An arginine in a loop of the target, translation initiation factor 2 subunit beta, meets both chains of the starting antibody Fv. Elsewhere in the site, a cysteine-bearing loop offers a leucine side chain and exposed backbone. All structures and binding effects described here are computed estimates, which only experiments could confirm.

Target sequence: MSSEKEYVEMLDRLYSKLPEKGRKEGTQSLPNMIILNIGNTTIIRNFAEYCDRIRREDKICMKYLLKELAAPGNVDDKGELVIQGKFSSQVINTLMERFLKAYVECSTCKSLDTILKKEKKSWYIVCLACGAQTPVKPL

Starting antibody: VH: QVQLKESGPGLVAPSQSLSITCTVSGFSLTSYGVHWVRQPPGKGLEWLGVIQIKGNTAYNSALMSRLSINRDNSKSQVFLKLNSLQTDDTAIYYCARGGPNNAAVLDYWGQGTLVTVSA VL: DIQMTQSPASLSASVGETVTITCRASENILRWLAWYQHKQGKSPQLLVYNADKLAEGVPSRFSGSGSGTQFSLKINSLQPEDFGSYYCQHTYEFPVTFGGGTKLEIK

This is the structural model for those sequences.
């Protein structure tokens, strides 16, 4: 019995054919996370790519999200985040939005074009658009 | 439509300073950074620096003691200054716009201006 | 600073062939790498950004790939207009650096 696998594969083919959600030049946007619930498991299909778009290692993104969900999980070889537990897309999107505001978005110019620097006990983000450096709480 | 155009002195003597102006149109200097890149004859591309949207700068580490980038937003102009010229500063100098989703990507380039440093 | 090592330094190929140019970063730069084409007497032109995104107007015979420290530019079915120099550049953080370049010549 593999009807769940067939369904997931069909969605994968459909999502691979959709244009990447990017705007024409002059705007910043992120792709929508592709979130599936299969049994008591939540999968984010494009998790690694989503993290790359915000210039973050998937380990950092995962650590934040799993801590907020109080659930175990892991990023697999395909770059998908597999979470034990059934969580709605709304919950996942809300938590990742909080992550973006706390650890990615430049507070000065609102650009997502930032990198995370770790200096011993201090973490801060550096904005590539405006050069602002903003301290953040270590995870 | 996005355009950048460099205007420079052509020929400059050693030990003097180089000044090049990049005039931009089709975008605001408060929305996009502008980079400078040069190519010496027979050599590869060398990034010189960037002026970012708040007017702050970053420079090539090997050149930063001689290099400054400034701008005038109201005239849509960015200025490159390179002091203490040597003959190996001879190059085609380009300005380029930083991209909307990655400020370090150079999505539009000027035509370039040749600067020759010779006695 | 992050250093970019590009190979080969020069490459000869015929129209219709497929070529691959490689670029290695001294540090993990995720997917933050761009490719440029530079023909004699013209300005450099962006071909690929963010490792695998084609810039506007670039033919689909160009493709980029890679992440981390290893990256490639592939040109399928070379056309006469593809001969020239190619440069990679990391776009991870300032200061940025270019690779040393690859000169693609007609065989």

Numbering runs sequentially along each chain. Antibody residues are marked VH or VL, and unmarked residues, such as that arginine, Arg55, belong to the target. Each step modifies the current lead, initially the starting antibody.

## Step 1: VL 31, 92 and 94

The replacements are VL p.Arg31Glu, p.Tyr92Arg and p.Phe94Ile. VL Arg31 rests against Asp52, the VL Tyr92 backbone hydrogen-bonds to Arg55, and VL Phe94 lies on Leu128. Together they are predicted to diminish binding greatly and are dropped.

The backbone bond survives, but VL Glu31 puts a negative charge beside Asp52, and VL Ile94 scarcely reaches Leu128. Repulsion and lost packing may both contribute.

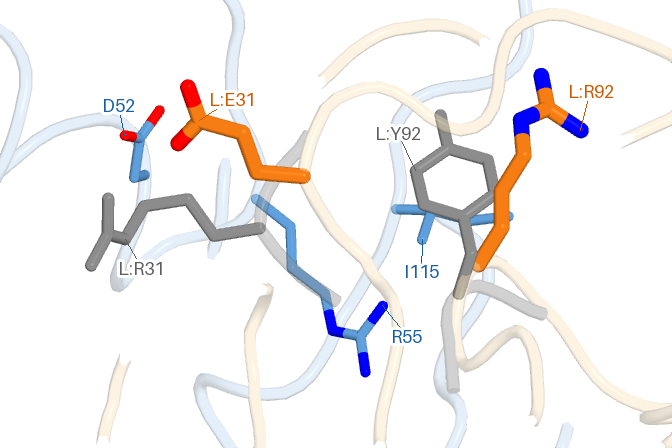
VL p.Tyr92Arg and p.Arg31Glu with Asp52, Arg55 and Ile115, showing old side chains in gray, new ones in orange and target residues in blue. Each close-up shows one of several predicted models, with close polar atoms joined by dashes; the description keeps to bonds found in a majority of the models.

## Step 2: VH 102 and VL 30

VH p.Asn102His replaces a hydrogen-bond partner of Arg55, and VL p.Leu30Trp a leucine lying against that arginine. Predicted binding is essentially unchanged, so the current lead stays.

VH His102 only grazes Asp113, while VL Trp30 settles against Glu57. The old contacts may be dispensable, or the changes may offset each other.

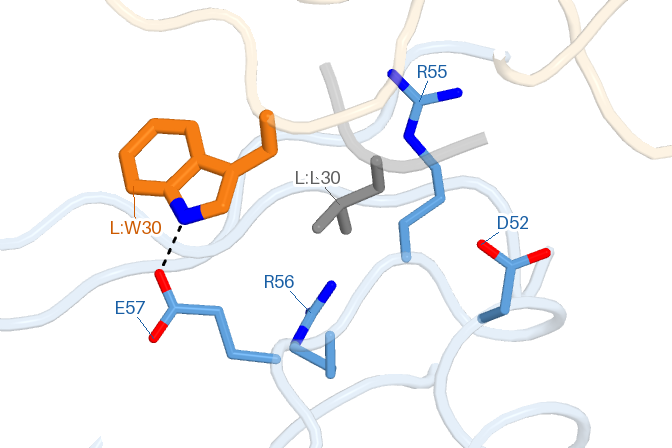
VL p.Leu30Trp with target Asp52, Arg55, Arg56 and Glu57.

## Step 3: VH 52 and 100

This step pairs VH p.Gln52Met with VH p.Pro100Val. The glutamine hydrogen-bonds to the Leu128 backbone and touches Cys130, while the proline brushes Glu25. The pair is predicted to boost binding and enters the current lead.

VH Met52 lies along Ala129, Cys130 and Gly131, and VH Lys54 gains contact with Thr108. VH Val100 has no lasting partner. A flexible, nonpolar methionine plausibly fits the cysteine loop well, though neither replacement is tested alone.

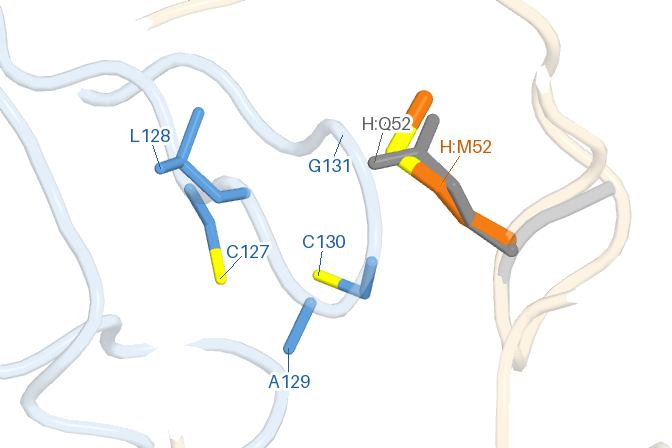
VH p.Gln52Met with target residues Cys127 through Gly131.

## Step 4: VH 54 and 102, VL 93

Next come VH p.Lys54Gln, VH p.Asn102Lys and VL p.Glu93Phe. VH Lys54 contacts Thr108 and Cys130, VH Asn102 here skims Arg55 and Asp113, and VL Glu93 touches Ile115 and forms a salt bridge with Lys117. The set is predicted to diminish binding and is discarded.

VH Gln54 keeps only Cys130, the VH Lys102 backbone bonds to Asp113, and VL Phe93 retains Ile115 without the salt bridge. Lost contacts, or a positive charge near Arg55, could be responsible.

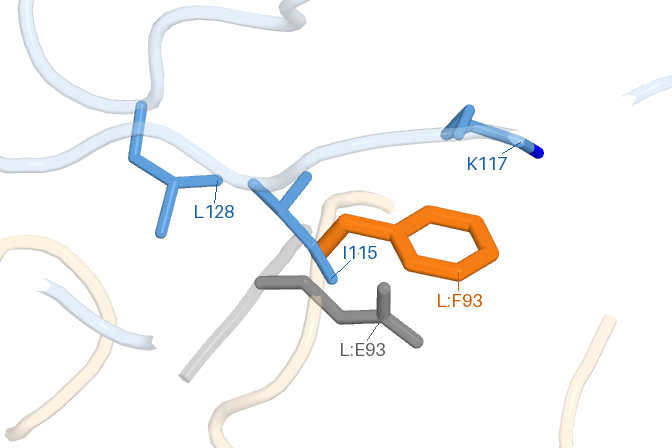
VL p.Glu93Phe with target Ile115, Lys117 and Leu128.

## Step 5: VL 30

VL p.Leu30Asn replaces a leucine now nestled against Asp52, Arg55 and Arg56. Predicted binding holds steady, and the leucine stays.

The asparagine makes no stable contact, and several other contacts fade while VH Ile53 gains Cys109. The leucine's packing appears to contribute little.

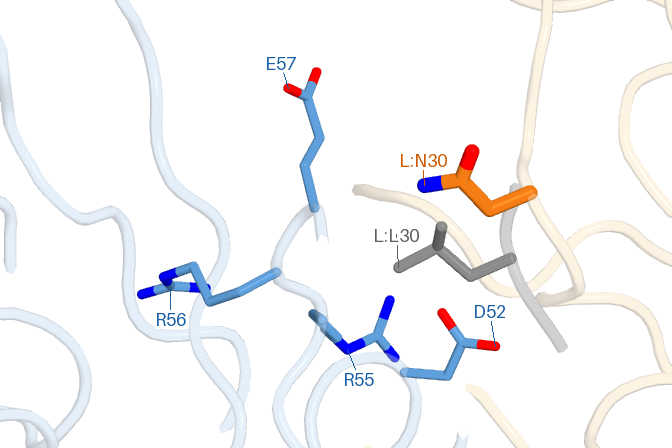
VL p.Leu30Asn with target Asp52, Arg55, Arg56 and Glu57.

## Step 6: VL 53

VL p.Lys53Ser shortens a CDR-L2 residue with no persistent target contact in the current lead. It is predicted to leave binding about the same and is not adopted.

The serine also finds no partner, which probably explains the indifference.

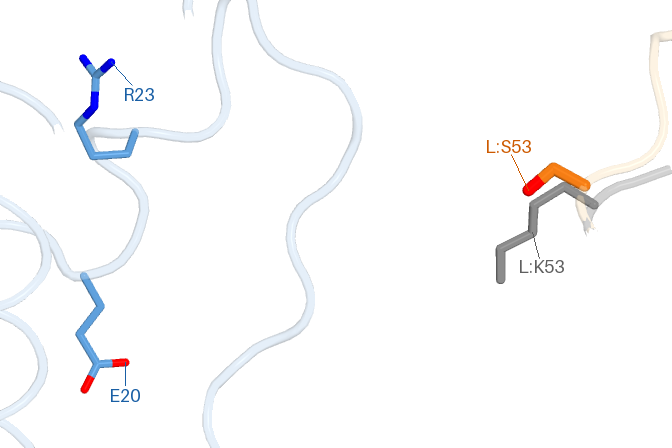
VL p.Lys53Ser with target Glu20 and Arg23.

## Step 7: VL 32

VL p.Trp32Asn removes a ring that hydrogen-bonds to the Asp52 backbone and presses against Arg53 and Arg55. This replacement is predicted to boost binding and is carried forward.

VL Asn32 only brushes Arg55, but VH Ile53 and VH Lys54 gain contact with Cys109, and VH Val100 with Thr27. An unfavorable approach of VL Arg31 to Arg53 also disappears. Removing bulk may let the rest of the antibody seat better, so a well-connected residue is not necessarily a helpful one.

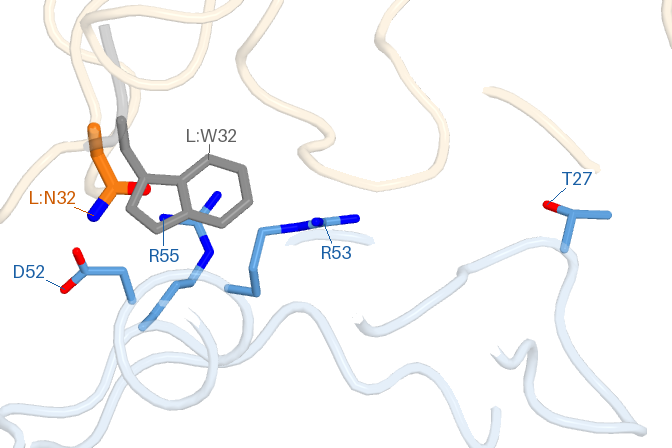
VL p.Trp32Asn with target Thr27, Asp52, Arg53 and Arg55.

## Step 8: VH 102 and VL 94

VH p.Asn102Ser changes a residue hydrogen-bonded to Arg55, and VL p.Phe94Tyr the ring on Leu128. With little change in predicted binding, neither is kept.

The serine preserves the bond, and the tyrosine preserves the packing while bonding to the Leu128 backbone. Both seem to do their predecessors' jobs.

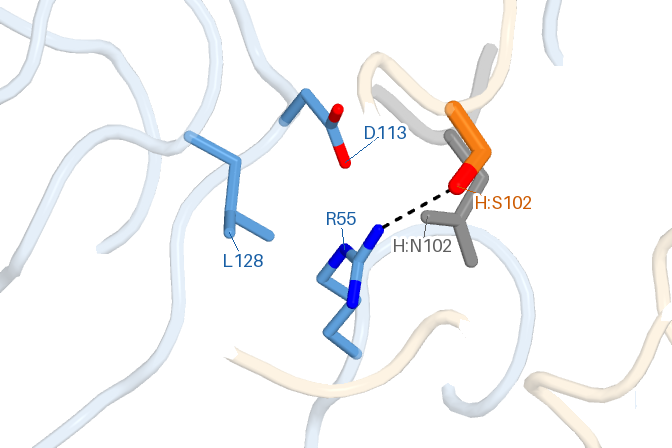
VH p.Asn102Ser with target Arg55, Asp113 and Leu128.

## Step 9: VH 53 and 104

The replacements are VH p.Ile53Phe and p.Ala104Leu. The isoleucine touches Cys109, Ala129 and Cys130, and its backbone bonds to that of Ala129. The alanine hardly reaches Leu128. The pair is predicted to diminish binding sharply and is rejected.

VH Phe53 keeps the same neighbors but loses the backbone bond. VH Leu104 meets Leu128, while VH Lys54 leaves Thr108 and Cys109. The added bulk may wedge CDR-H2 away from its close fit.

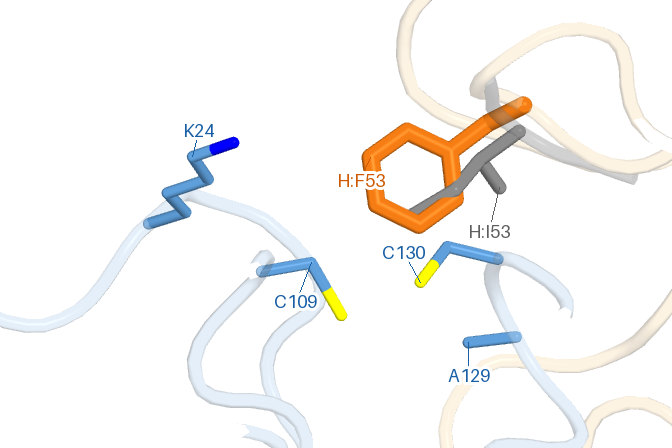
VH p.Ile53Phe with target Lys24, Cys109, Ala129 and Cys130.

## Step 10: VH 107

VH p.Asp107Ala removes a CDR-H3 charge that has no regular target partner. Binding is predicted to stay level, and the current lead stands.

The pose shifts, with VH Ala107 against Glu25 and VL Asn32 bonding to Arg55. Hydrogen bonds from VH Asn101 to Ser29 and VL Tyr92 to Arg55 are lost, so gains and losses may cancel.

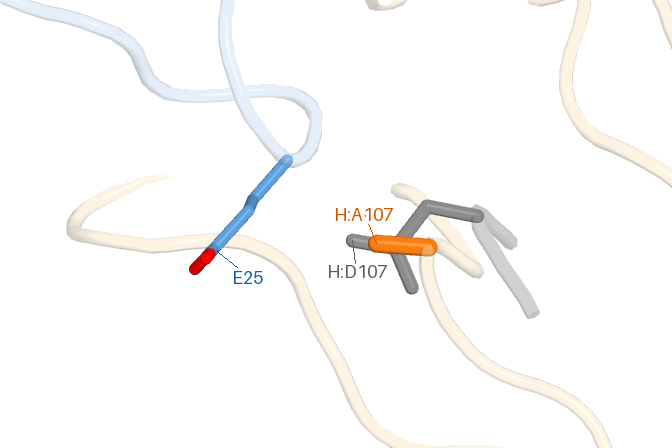
VH p.Asp107Ala with target Glu25.

## Step 11: VH 103, VL 30 and 92

This step combines VH p.Ala103Leu, VL p.Leu30Val and VL p.Tyr92Arg. VH Ala103 touches Leu128 and VL Tyr92 touches Ile115, their backbones bonding to Asp113 and Arg55 respectively. VL Leu30 rests on Arg55 and Arg56. Predicted to diminish binding greatly, the combination is dropped.

VH Leu103 keeps its contacts and adds Ala129, but both new VL residues make only glancing contact. VL Arg92 has now featured in two large setbacks, perhaps because Arg55 repels it, though other replacements accompany it each time.

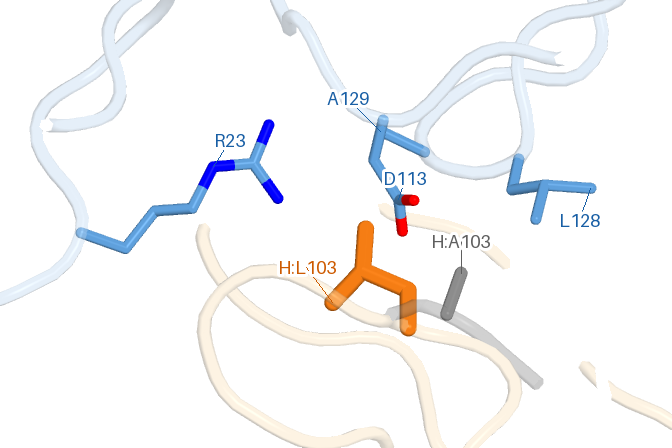
VH p.Ala103Leu with target Arg23, Asp113, Leu128 and Ala129.

## Step 12: VH 100 and 107, VL 93

Here VH p.Val100His and VL p.Glu93Gly join VH p.Asp107Ala. The valine lies on Thr27, the glutamate contacts Ile115 and pairs with Lys117, and the aspartate has no firm partner. The trio is predicted to boost binding and becomes part of the current lead.

In a shifted pose, VH His100 keeps Thr27 and bonds backbone to backbone with Gln28. VH Ala107 meets Glu25, and VH Asn102 gains bonds to Gly26 and Asp113. VL Gly93 gives up the salt bridge. A closer CDR-H3 fit may outweigh that loss, and since the alanine alone is neutral, the gain seems to need at least one of its companions.

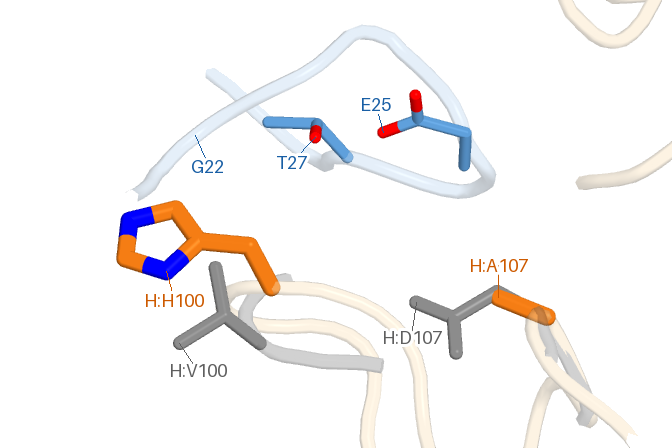
VH p.Val100His and p.Asp107Ala with target Gly22, Glu25 and Thr27, the old binder overlaid on the new pose.

## Step 13: VH 52, VL 93 and 94

The replacements are VH p.Met52Val, VL p.Gly93Leu and VL p.Phe94Asn. The methionine spans Ala129 to Gly131, the glycine skims Ile115 and Leu128, and the phenylalanine covers Leu128. They are predicted to diminish binding severely and are set aside.

VL Leu93 reaches Ile115, but VH Val52 retains only Cys130 and VL Asn94 nearly loses Leu128. The pose moves, and VH Asn56 loses its bond to Cys130. A looser hold on this loop is the likely cost.

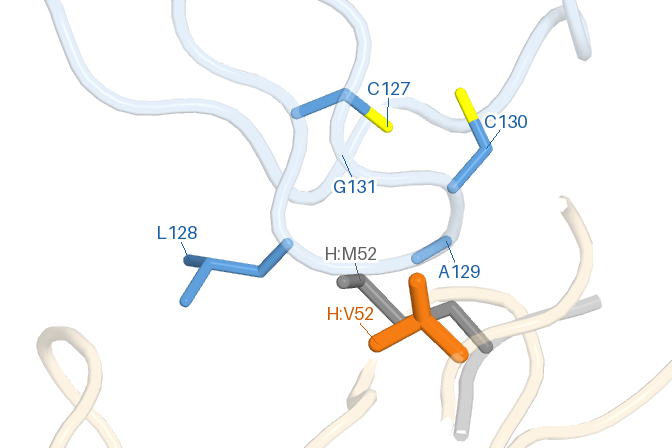
VH p.Met52Val with target residues Cys127 through Gly131.

## Step 14: VH 101 and VL 94

VH p.Asn101Thr alters a residue in faint contact with Gln28, Arg55 and Asp113, while VL p.Phe94Ile replaces the ring on Leu128. The pair is predicted to diminish binding greatly, so the current lead remains.

VH Thr101 bonds to Glu25 and Arg55 in a shifted pose, but VL Ile94 only grazes Leu128, and CDR-H2 sheds contacts with Thr108, Cys109 and Ala129. The new hydrogen bonds apparently cannot make up for the lost packing.

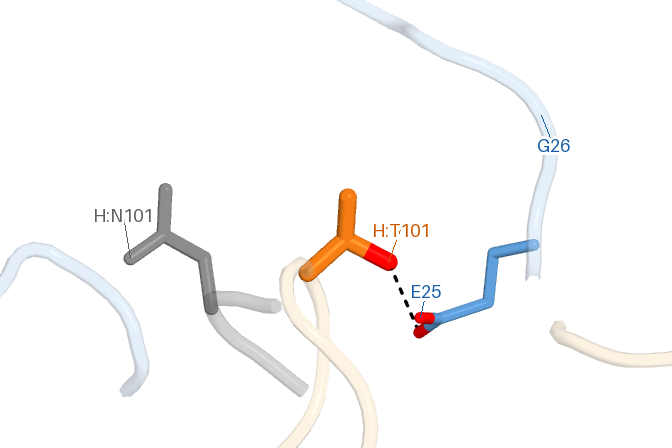
VH p.Asn101Thr with target Glu25 and Gly26, the old binder overlaid on the new pose.

## Step 15: VL 30

VL p.Leu30Glu exchanges the leucine on Arg55 and Arg56 for an acidic residue. It is predicted to diminish binding steeply and is not kept.

The glutamate sits against Glu57, the pose shifts, and CDR-H3 loses its bonds to Gly26 and Gln28. Because earlier leads tolerate asparagine and tryptophan here, charge repulsion is a likelier cause than the missing leucine.

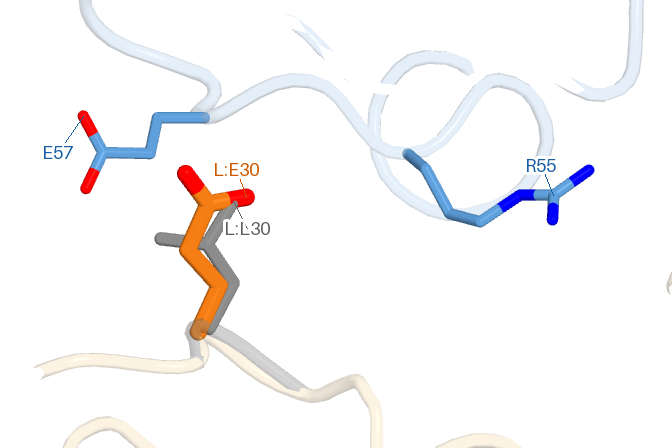
VL p.Leu30Glu with target Arg55 and Glu57, the old binder overlaid on the new pose.

## Step 16: VL 55

VL p.Ala55Tyr enlarges a residue that just reaches Lys24. Predicted binding is much the same, and the alanine stays.

The tyrosine spreads over Lys24, Glu25 and Gly26. The contacts do not explain why this brings no gain.

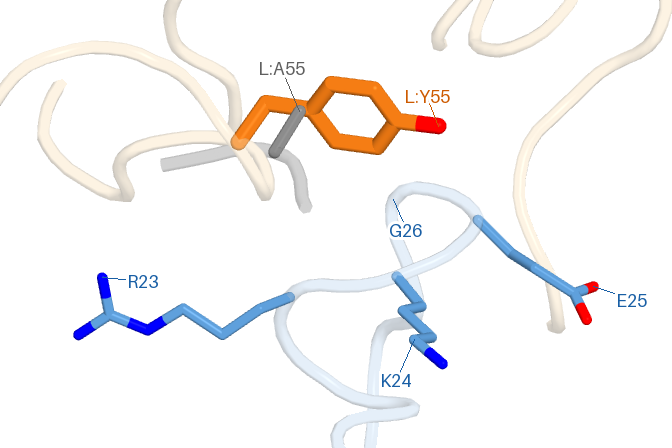
VL p.Ala55Tyr with target Arg23, Lys24, Glu25 and Gly26.

## What this target wants

The best design is the lead from step 12, which is predicted to boost binding greatly over the start. Its net replacements are VH p.Gln52Met, p.Pro100His and p.Asp107Ala, with VL p.Trp32Asn and p.Glu93Gly.

Final antibody: VH: QVQLKESGPGLVAPSQSLSITCTVSGFSLTSYGVHWVRQPPGKGLEWLGVIMIKGNTAYNSALMSRLSINRDNSKSQVFLKLNSLQTDDTAIYYCARGGHNNAAVLAYWGQGTLVTVSA VL: DIQMTQSPASLSASVGETVTITCRASENILRNLAWYQHKQGKSPQLLVYNADKLAEGVPSRFSGSGSGTQFSLKINSLQPEDFGSYYCQHTYGFPVTFGGGTKLEIK

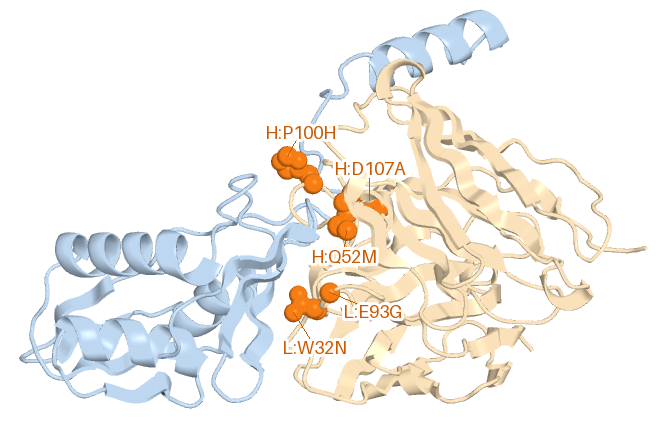
The final complex, with the target pale blue, the binder pale orange and side chains that differ from the start as orange spheres.

The predictions favor a close fit around target Leu128 to Gly131: a flexible, nonpolar methionine at VH 52, isoleucine at VH 53 with its backbone bond, VH Lys54 and VH Asn56 alongside, and an aromatic ring at VL 94. Every variant without that ring fares far worse, as do those enlarging VH 53, 103 or 104, although each carries several replacements.

Beside Arg55, the predictions favor a small polar residue over tryptophan at VL 32, the only gain traced to a single replacement. Along Glu25 to Gln28, they favor histidine at VH 100 and alanine at VH 107, in combination with glycine at VL 93, while a small hydrogen-bonding residue suits VH 102.

They argue against a negative charge at VL 30 near Glu57 and, less certainly, against one at VL 31 near Asp52 or a positive charge at VL 92 near Arg55. Extra contact at the edge of the site brings little predicted benefit by itself, and the favored designs preserve the packing on the cysteine loop.